The target is the bacterial CRISPR-associated endoribonuclease Cas2.

Target sequence: MSDRATVISARQTYLVCYDIANDRRLKKVFKVCKNHGTHLQFSVFECDLTSRELTVLQRELKALIKQDEDQVIFVSLGPAEGRGDRVISSLGLPYSRFDAPCYVV

Starting minibinder sequence: MTEAQRRFLELVGAGRLNKPEALAYYFIMSLAEQRAAVKRALRRLLRKGRRSRRDRQMVKNLRQMLRTVRAREAAQ

A model of the two together, with the target as the first chain:
């Protein structure tokens, strides 16, 4: 692998799942997520993102949600081509009963 | 039955199908696991003698999920 290609972050597949308590914020969250990935069903998107793109998405969503009312869960499914480690993180209300192992991407 | 299927079914039984946690468990499953979990959830709901409005909405959602997973399986 070339050294420059390695420095560019590899794409990981993320599920982005959300519950937004306000309809106006919900529409804005949907539009942001649609710019970053593919809508699956309900409030779930599948996004193939580099580390930088994930940071941008998280920042955009953080600016939109109300931390004490809304919840966003990010699930890393590993590299886009295969199975990798799964990492669960959340914005807003704490992730509390998802008993899958928790780890850092 | 996998752990993700078990957790998904617990959340569906509690009426929380559209919550981020339930959906996260569902979408980490393989298509075959998704199909089996949805069919089991439907069977549990349809065996109830009386179904609430929420139950009826969940049946509609689960049927749509089943159609979607079958379409995705057929497209492979």
């Amino acid at each position: 692998m070339s050294d420059r290609a390695t420095v560019i972050s590899a794409r990981q597949t993320y599920l982005v799942c959300y519950d937004i308590a306000n309809d106006r914020r919900l529409k804005k969250v949907f539009k942001v997520c649609k710019n970053h990935g593919t809508h699956l069903q309900f409030s779930v998107f599948e996004c193939d993102l580099t580390s930088r793109e994930l940071t941008v998405l998280q920042r955009e969503l953080k600016a939109l949600i109300k931390q004490d009312e809304d919840q966003v869960i990010f699930v890393s499914l590993g590299p886009a081509e295969g199975r990798g480690d799964r990492v669960i993180s959340s914005l807003g209300l704490p992730y509390s009963r998802f008993d899958a192992p928790c780890y850092v991407v | 039955m996998t752990e993700a299927q078990r957790r998904f079914l617990e959340l569906v039984g509690a009426g929380r199908l559209n919550k981020p946690e339930a959906l996260a468990y569902y979408f980490i499953m393989s298509l075959a696991e998704q199909r089996a979990a949805v069919k089991r959830a439907l069977r549990r709901l349809l065996r109830k003698g009386r179904r609430s409005r929420r139950d009826r909405q969940m049946v509609k959602n689960l049927r749509q999920m089943l159609r979607t997973v079958r379409a995705r399986e057929a497209a492979q």

All structures and binding outcomes described here were computed, and none was measured.

## Round 1: position 64

Serine in place of Gln64 rendered the binder more potent in predicted binding, and was kept. In the binder's fourth helix, the glutamine had only grazed target Gln41, whereas serine hydrogen-bonded to it. A short side chain probably presented its polar group at a more suitable distance.

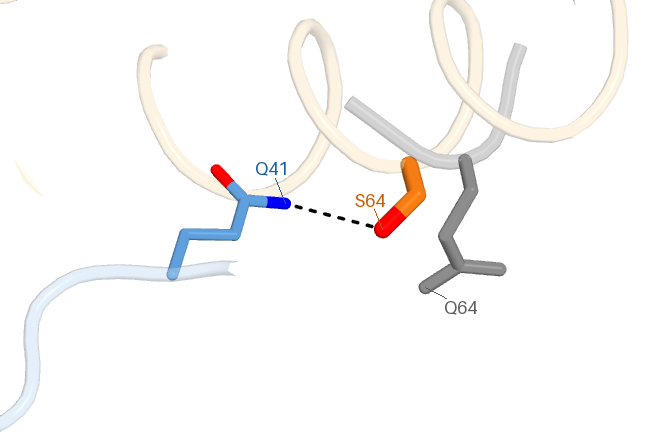
Serine (orange) in place of Gln64 (gray), with target Gln41 (blue). These views use one predicted model apiece and draw its polar contacts as dashes; the text follows the consensus of the predictions, so the two can differ.

## Round 2: positions 20, 27 and 33

With valine in place of Pro20, tryptophan in place of Phe27 and aspartate in place of Glu33, predicted affinity fell sharply. From the binder's second helix, Pro20 had nestled against target Cys17, Tyr18, Asp19, Gln71 and Ile73, and Phe27 against target Leu15, Leu40 and Val44. The variant could not be placed reliably. Since Glu33 had made no lasting contact, the two reshaped packing residues were the likelier causes.

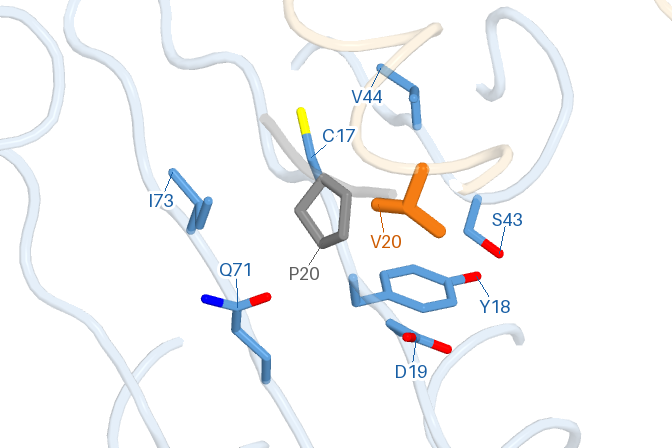
Valine in place of Pro20, overlaid on the earlier complex, with target Cys17, Tyr18, Asp19 and Ile73.

## Round 3: positions 20, 21 and 24

Tryptophan in place of Pro20, serine in place of Glu21 and leucine in place of Ala24 were expected to weaken binding greatly. Glu21 had brushed target Ile73, and Ala24 had rested on target Phe98. No convincing complex emerged, perhaps because the larger residues at 20 and 24 held the second helix off the target's strands.

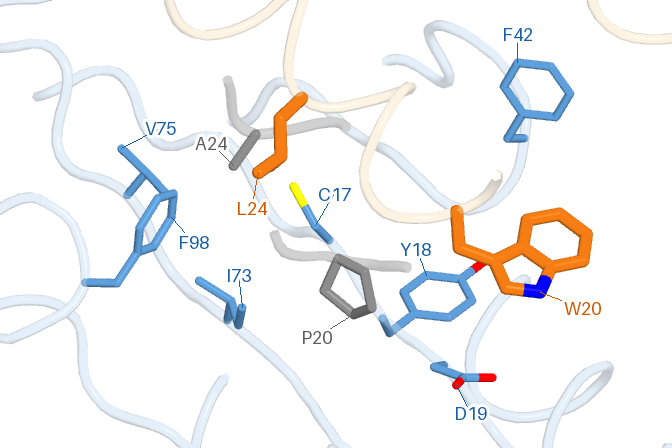
Tryptophan and leucine in place of Pro20 and Ala24, overlaid on the earlier complex, with target Cys17, Ile73 and Phe98.

## Round 4: positions 39, 61 and 72

Given glutamate in place of Lys39, aspartate in place of Asn61 and lysine in place of Arg72, the binder was predicted to bind more strongly. Asp61 lay against target Phe42 as the asparagine had, and positions 39 and 72 had no persistent partner before or after. The binder resettled, its Ala24 and Tyr25 losing their packing against target Phe98. These contacts did not explain the gain. All three replacements were carried forward.

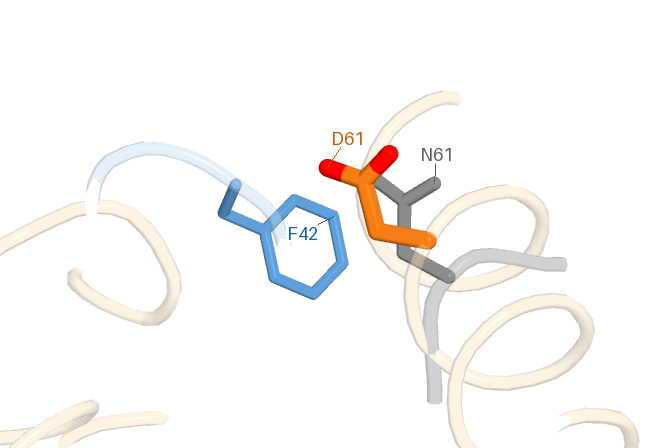
Aspartate in place of Asn61, with target Phe42.

## Round 5: positions 20, 64 and 68

Alanine in place of both Pro20 and Ser64, with aspartate in place of Thr68, left a much weaker predicted binder than the best design so far. Ser64 and Thr68 had both hydrogen-bonded to target Gln41. The variant had no dependable bound structure, plausibly because it lost both hydroxyls along with the proline ring's packing surface.

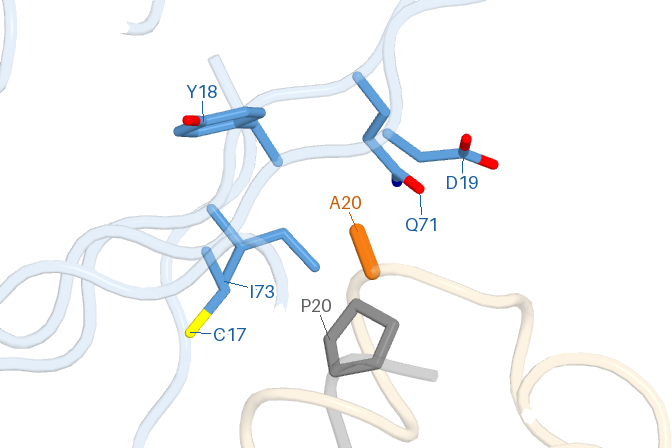
Alanine in place of Pro20, with target Cys17, Tyr18, Asp19, Gln71 and Ile73.

## Round 6: positions 20, 64 and 68 again

In the variant with alanine in place of Pro20 and Ser64 and glutamate in place of Thr68, modelled recognition was far poorer than in the best design so far. Again the binder found no clear placement. A longer acid at the position facing target Gln41 rescued nothing, although the shared alanines could have accounted for both losses.

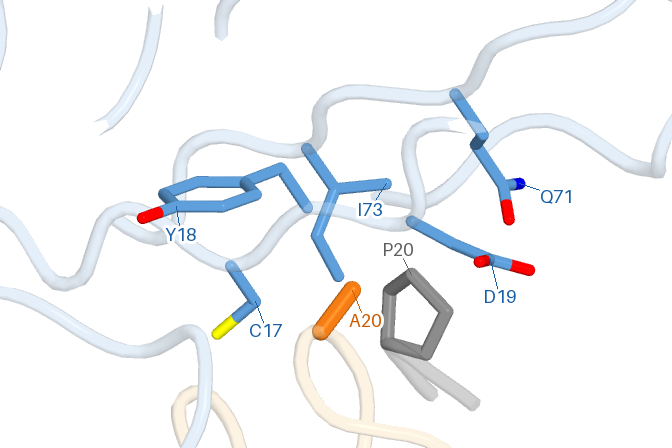
Alanine in place of Pro20, overlaid on the earlier complex, with target Cys17, Tyr18 and Ile73.

## Round 7: positions 20, 24 and 28

Methionine in place of Pro20, asparagine in place of Ala24 and leucine in place of Ile28 rendered the binder far less potent in the prediction. Ala24 had lightly touched target Leu15, Cys17, Ile73 and Val75, while Ile28 had skimmed target Leu15, Leu77, Ile88 and Leu91. A polar amide may have suited that greasy surface badly, but with the proline also gone and no trustworthy complex, the cause stayed open.

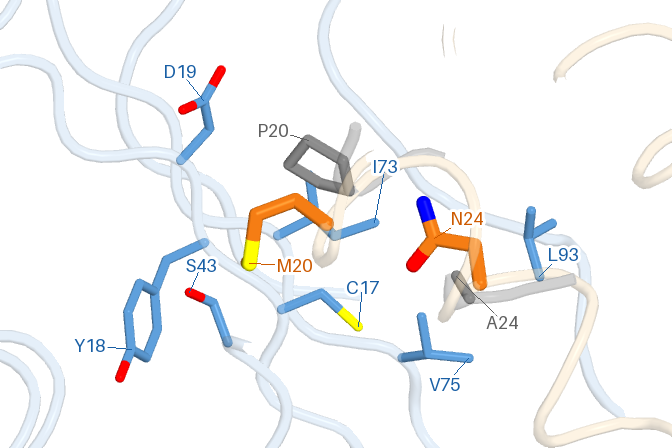
Methionine and asparagine in place of Pro20 and Ala24, overlaid on the earlier complex, with target Cys17, Ile73 and Val75.

## Round 8: position 24

With leucine in place of Ala24 as the only replacement, computed affinity fell steeply, and no reliable binding arrangement remained. Leucine matched the hydrophobic character of target Leu15, Ile73 and Val75, so size was the likely problem. Alanine's light contacts apparently did not mean there was room to fill.

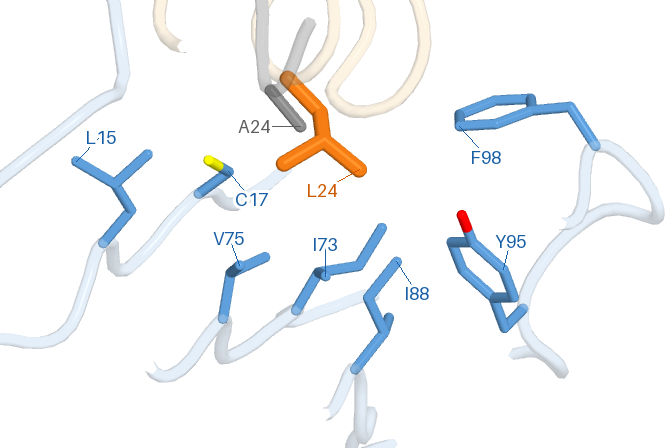
Leucine in place of Ala24, with target Leu15, Cys17, Ile73 and Val75.

## Round 9: positions 19, 20 and 27

Arginine in place of Lys19, glutamate in place of Pro20 and tyrosine in place of Phe27 were expected to weaken binding severely. The binder's loop residue Lys19 had formed a salt bridge with target Asp19. The new geometry was uncertain, but glutamate could have repelled that aspartate, and tyrosine could have pushed a hydroxyl among target Leu15, Leu40 and Val44.

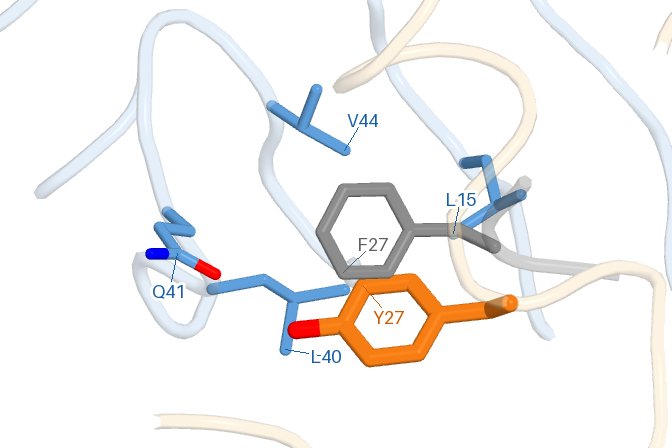
Tyrosine in place of Phe27, overlaid on the earlier complex, with target Leu15, Leu40, Gln41 and Val44.

## Round 10: positions 16, 23 and 65

Given glutamate in place of Arg16, valine in place of Leu23 and leucine in place of Met65, the binder was predicted to bind much less strongly. Arg16 had lacked a regular partner, but Leu23 had covered target Phe42 and Val44, and Met65 had also leaned on that phenylalanine. No credible complex formed, possibly because the shorter side chains fell short of its ring.

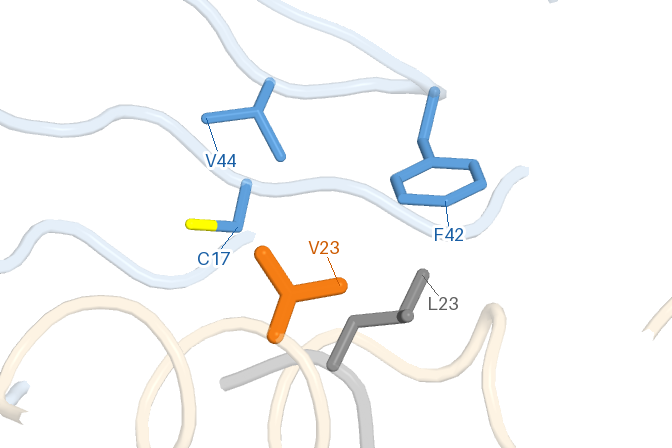
Valine in place of Leu23, with target Cys17, Phe42 and Val44.

## Round 11: positions 16, 25 and 65

Glutamine in place of both Arg16 and Met65, with alanine in place of Tyr25, left a far weaker predicted binder. Positions 16 and 25 made no sustained contact in either design. Gln65 stayed against target Phe42 and hydrogen-bonded to target Gln41, and as the binder moved, its Leu23 reached target Cys17. However, binder Ser64 and Thr68 lost their hydrogen bonds to Gln41, and Thr68 its packing too. The new contacts seemed a poor exchange.

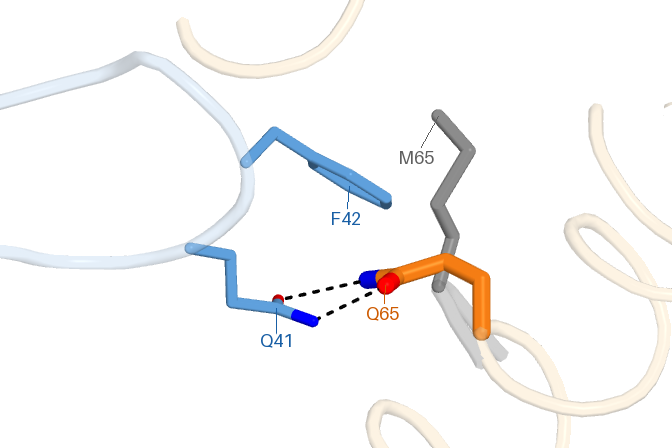
Glutamine in place of Met65, with target Gln41 and Phe42.

## Round 12: positions 23, 28 and 64

In the variant with arginine in place of Leu23, leucine in place of Ile28 and lysine in place of Ser64, predicted recognition was much poorer than in the best design so far. Its position on the target was unresolved. Arginine would have brought charge onto hydrophobic target Phe42 and Val44, while lysine removed the serine that had bonded to target Gln41; either could have been costly.

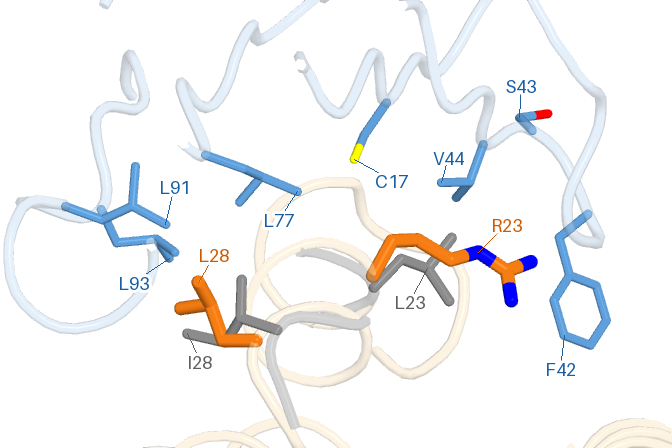
Arginine and leucine in place of Leu23 and Ile28, overlaid on the earlier complex, with target Phe42, Val44 and Leu91.

## Round 13: positions 16, 20 and 23

Glycine in place of Arg16, isoleucine in place of Pro20 and valine in place of Leu23 rendered the binder much less potent as modelled, with no well-defined complex. Beta-branched residues may have fitted poorly against target Cys17, Phe42 and Ile73, and glycine may have loosened the loop before the binder's second helix.

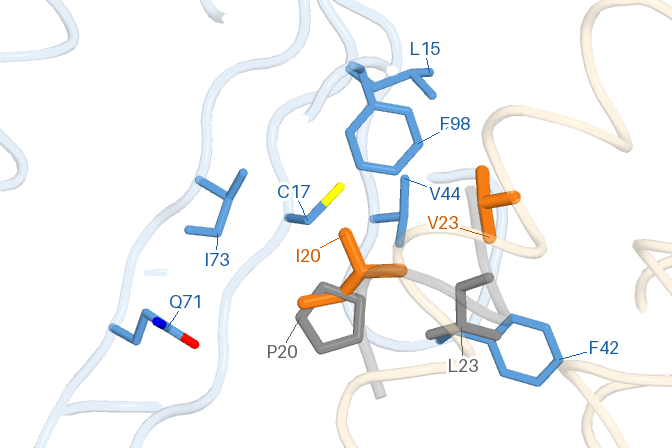
Isoleucine and valine in place of Pro20 and Leu23, with target Cys17, Phe42, Val44 and Ile73.

## Round 14: positions 23, 24 and 28

With asparagine in place of Leu23, glutamate in place of Ala24 and valine in place of Ile28, predicted affinity dropped heavily. All three original residues had faced hydrophobic target side chains, including Val44, Val75 and Leu91. The variant could not be seated with any certainty, probably because this helix face had become too polar.

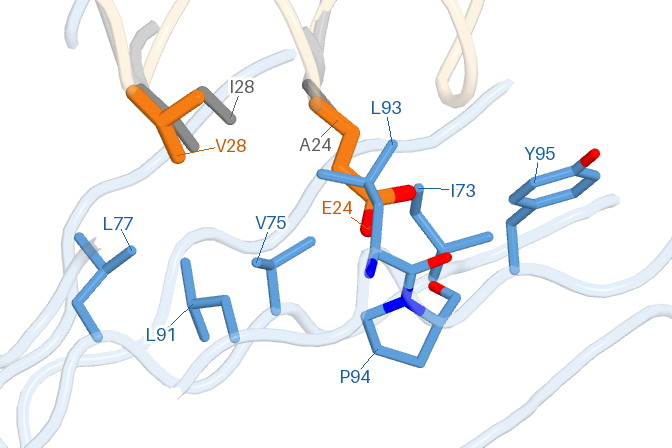
Glutamate and valine in place of Ala24 and Ile28, overlaid on the earlier complex, with target Ile73, Val75 and Leu91.

## Round 15: position 24 again

Methionine in place of Ala24 was expected to weaken binding greatly. Where alanine had made only glancing contacts, methionine pressed against target Val75, Ile88 and Phe98, and the binder changed position. As with leucine, the added bulk probably disturbed the fit of the whole helix, outweighing any local packing gained.

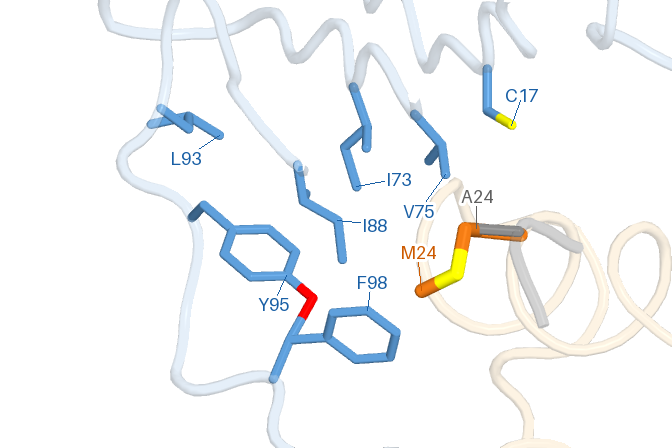
Methionine in place of Ala24, with target Val75, Ile88 and Phe98.

## Round 16: positions 55, 58 and 72

Given glutamate in place of Asp55, glutamine in place of Met58 and arginine in place of Lys72, the binder was predicted to bind more strongly, and all three fourth-helix replacements were kept. Positions 55 and 58 had no consistent target contact before or after. The binder adjusted its seating, and the restored Arg72 just reached target Leu40, too faint a contact to explain the gain.

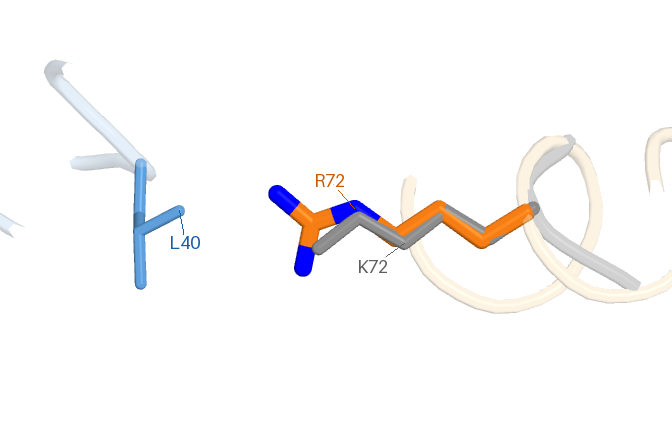
Arginine in place of Lys72, with target Leu40 and the previous binder overlaid on the new complex.

## What the predictions favor

The best design overall came from round 16: MTEAQRRFLELVGAGRLNKPEALAYYFIMSLAEQRAAVERALRRLLRKGRRSRRERQQVKDLRSMLRTVRAREAAQ

It differed from the start by Glu39, Glu55, Gln58, Asp61 and Ser64, and was predicted to bind far better, through a confidently modelled interface. Its Arg7, initially near the like charge of target Arg97, now formed a salt bridge with target Asp99.

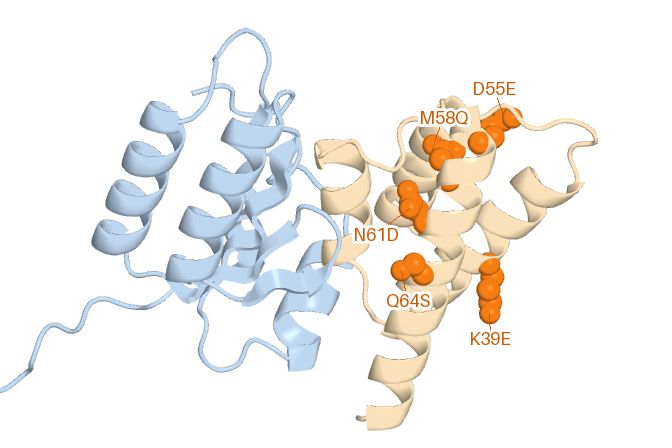
The final complex, with the target pale blue, the binder pale orange and side chains that differ from the start as orange spheres.

The predictions favor a closely fitted, hydrophobic second helix: proline at 20 against target Cys17, Tyr18 and Ile73, leucine at 23 on target Phe42 and Val44, phenylalanine at 27 among target Leu15, Leu40 and Val44, and isoleucine at 28 on target Leu91. These positions changed only in combinations, so their individual importance is inferred. Position 24 was tested alone, and small alanine was strongly preferred to leucine or methionine.

Around that core, they favor positive residues at 7 and 19 facing the target's aspartates, short hydroxyl side chains at 64 and 68 for target Gln41, and binder Asp61 and Met65 against target Phe42. They argue against enlarging position 24, giving up Pro20, adding polar or charged groups to the hydrophobic face, or gaining a new contact at the expense of the existing hydrogen bonds to target Gln41.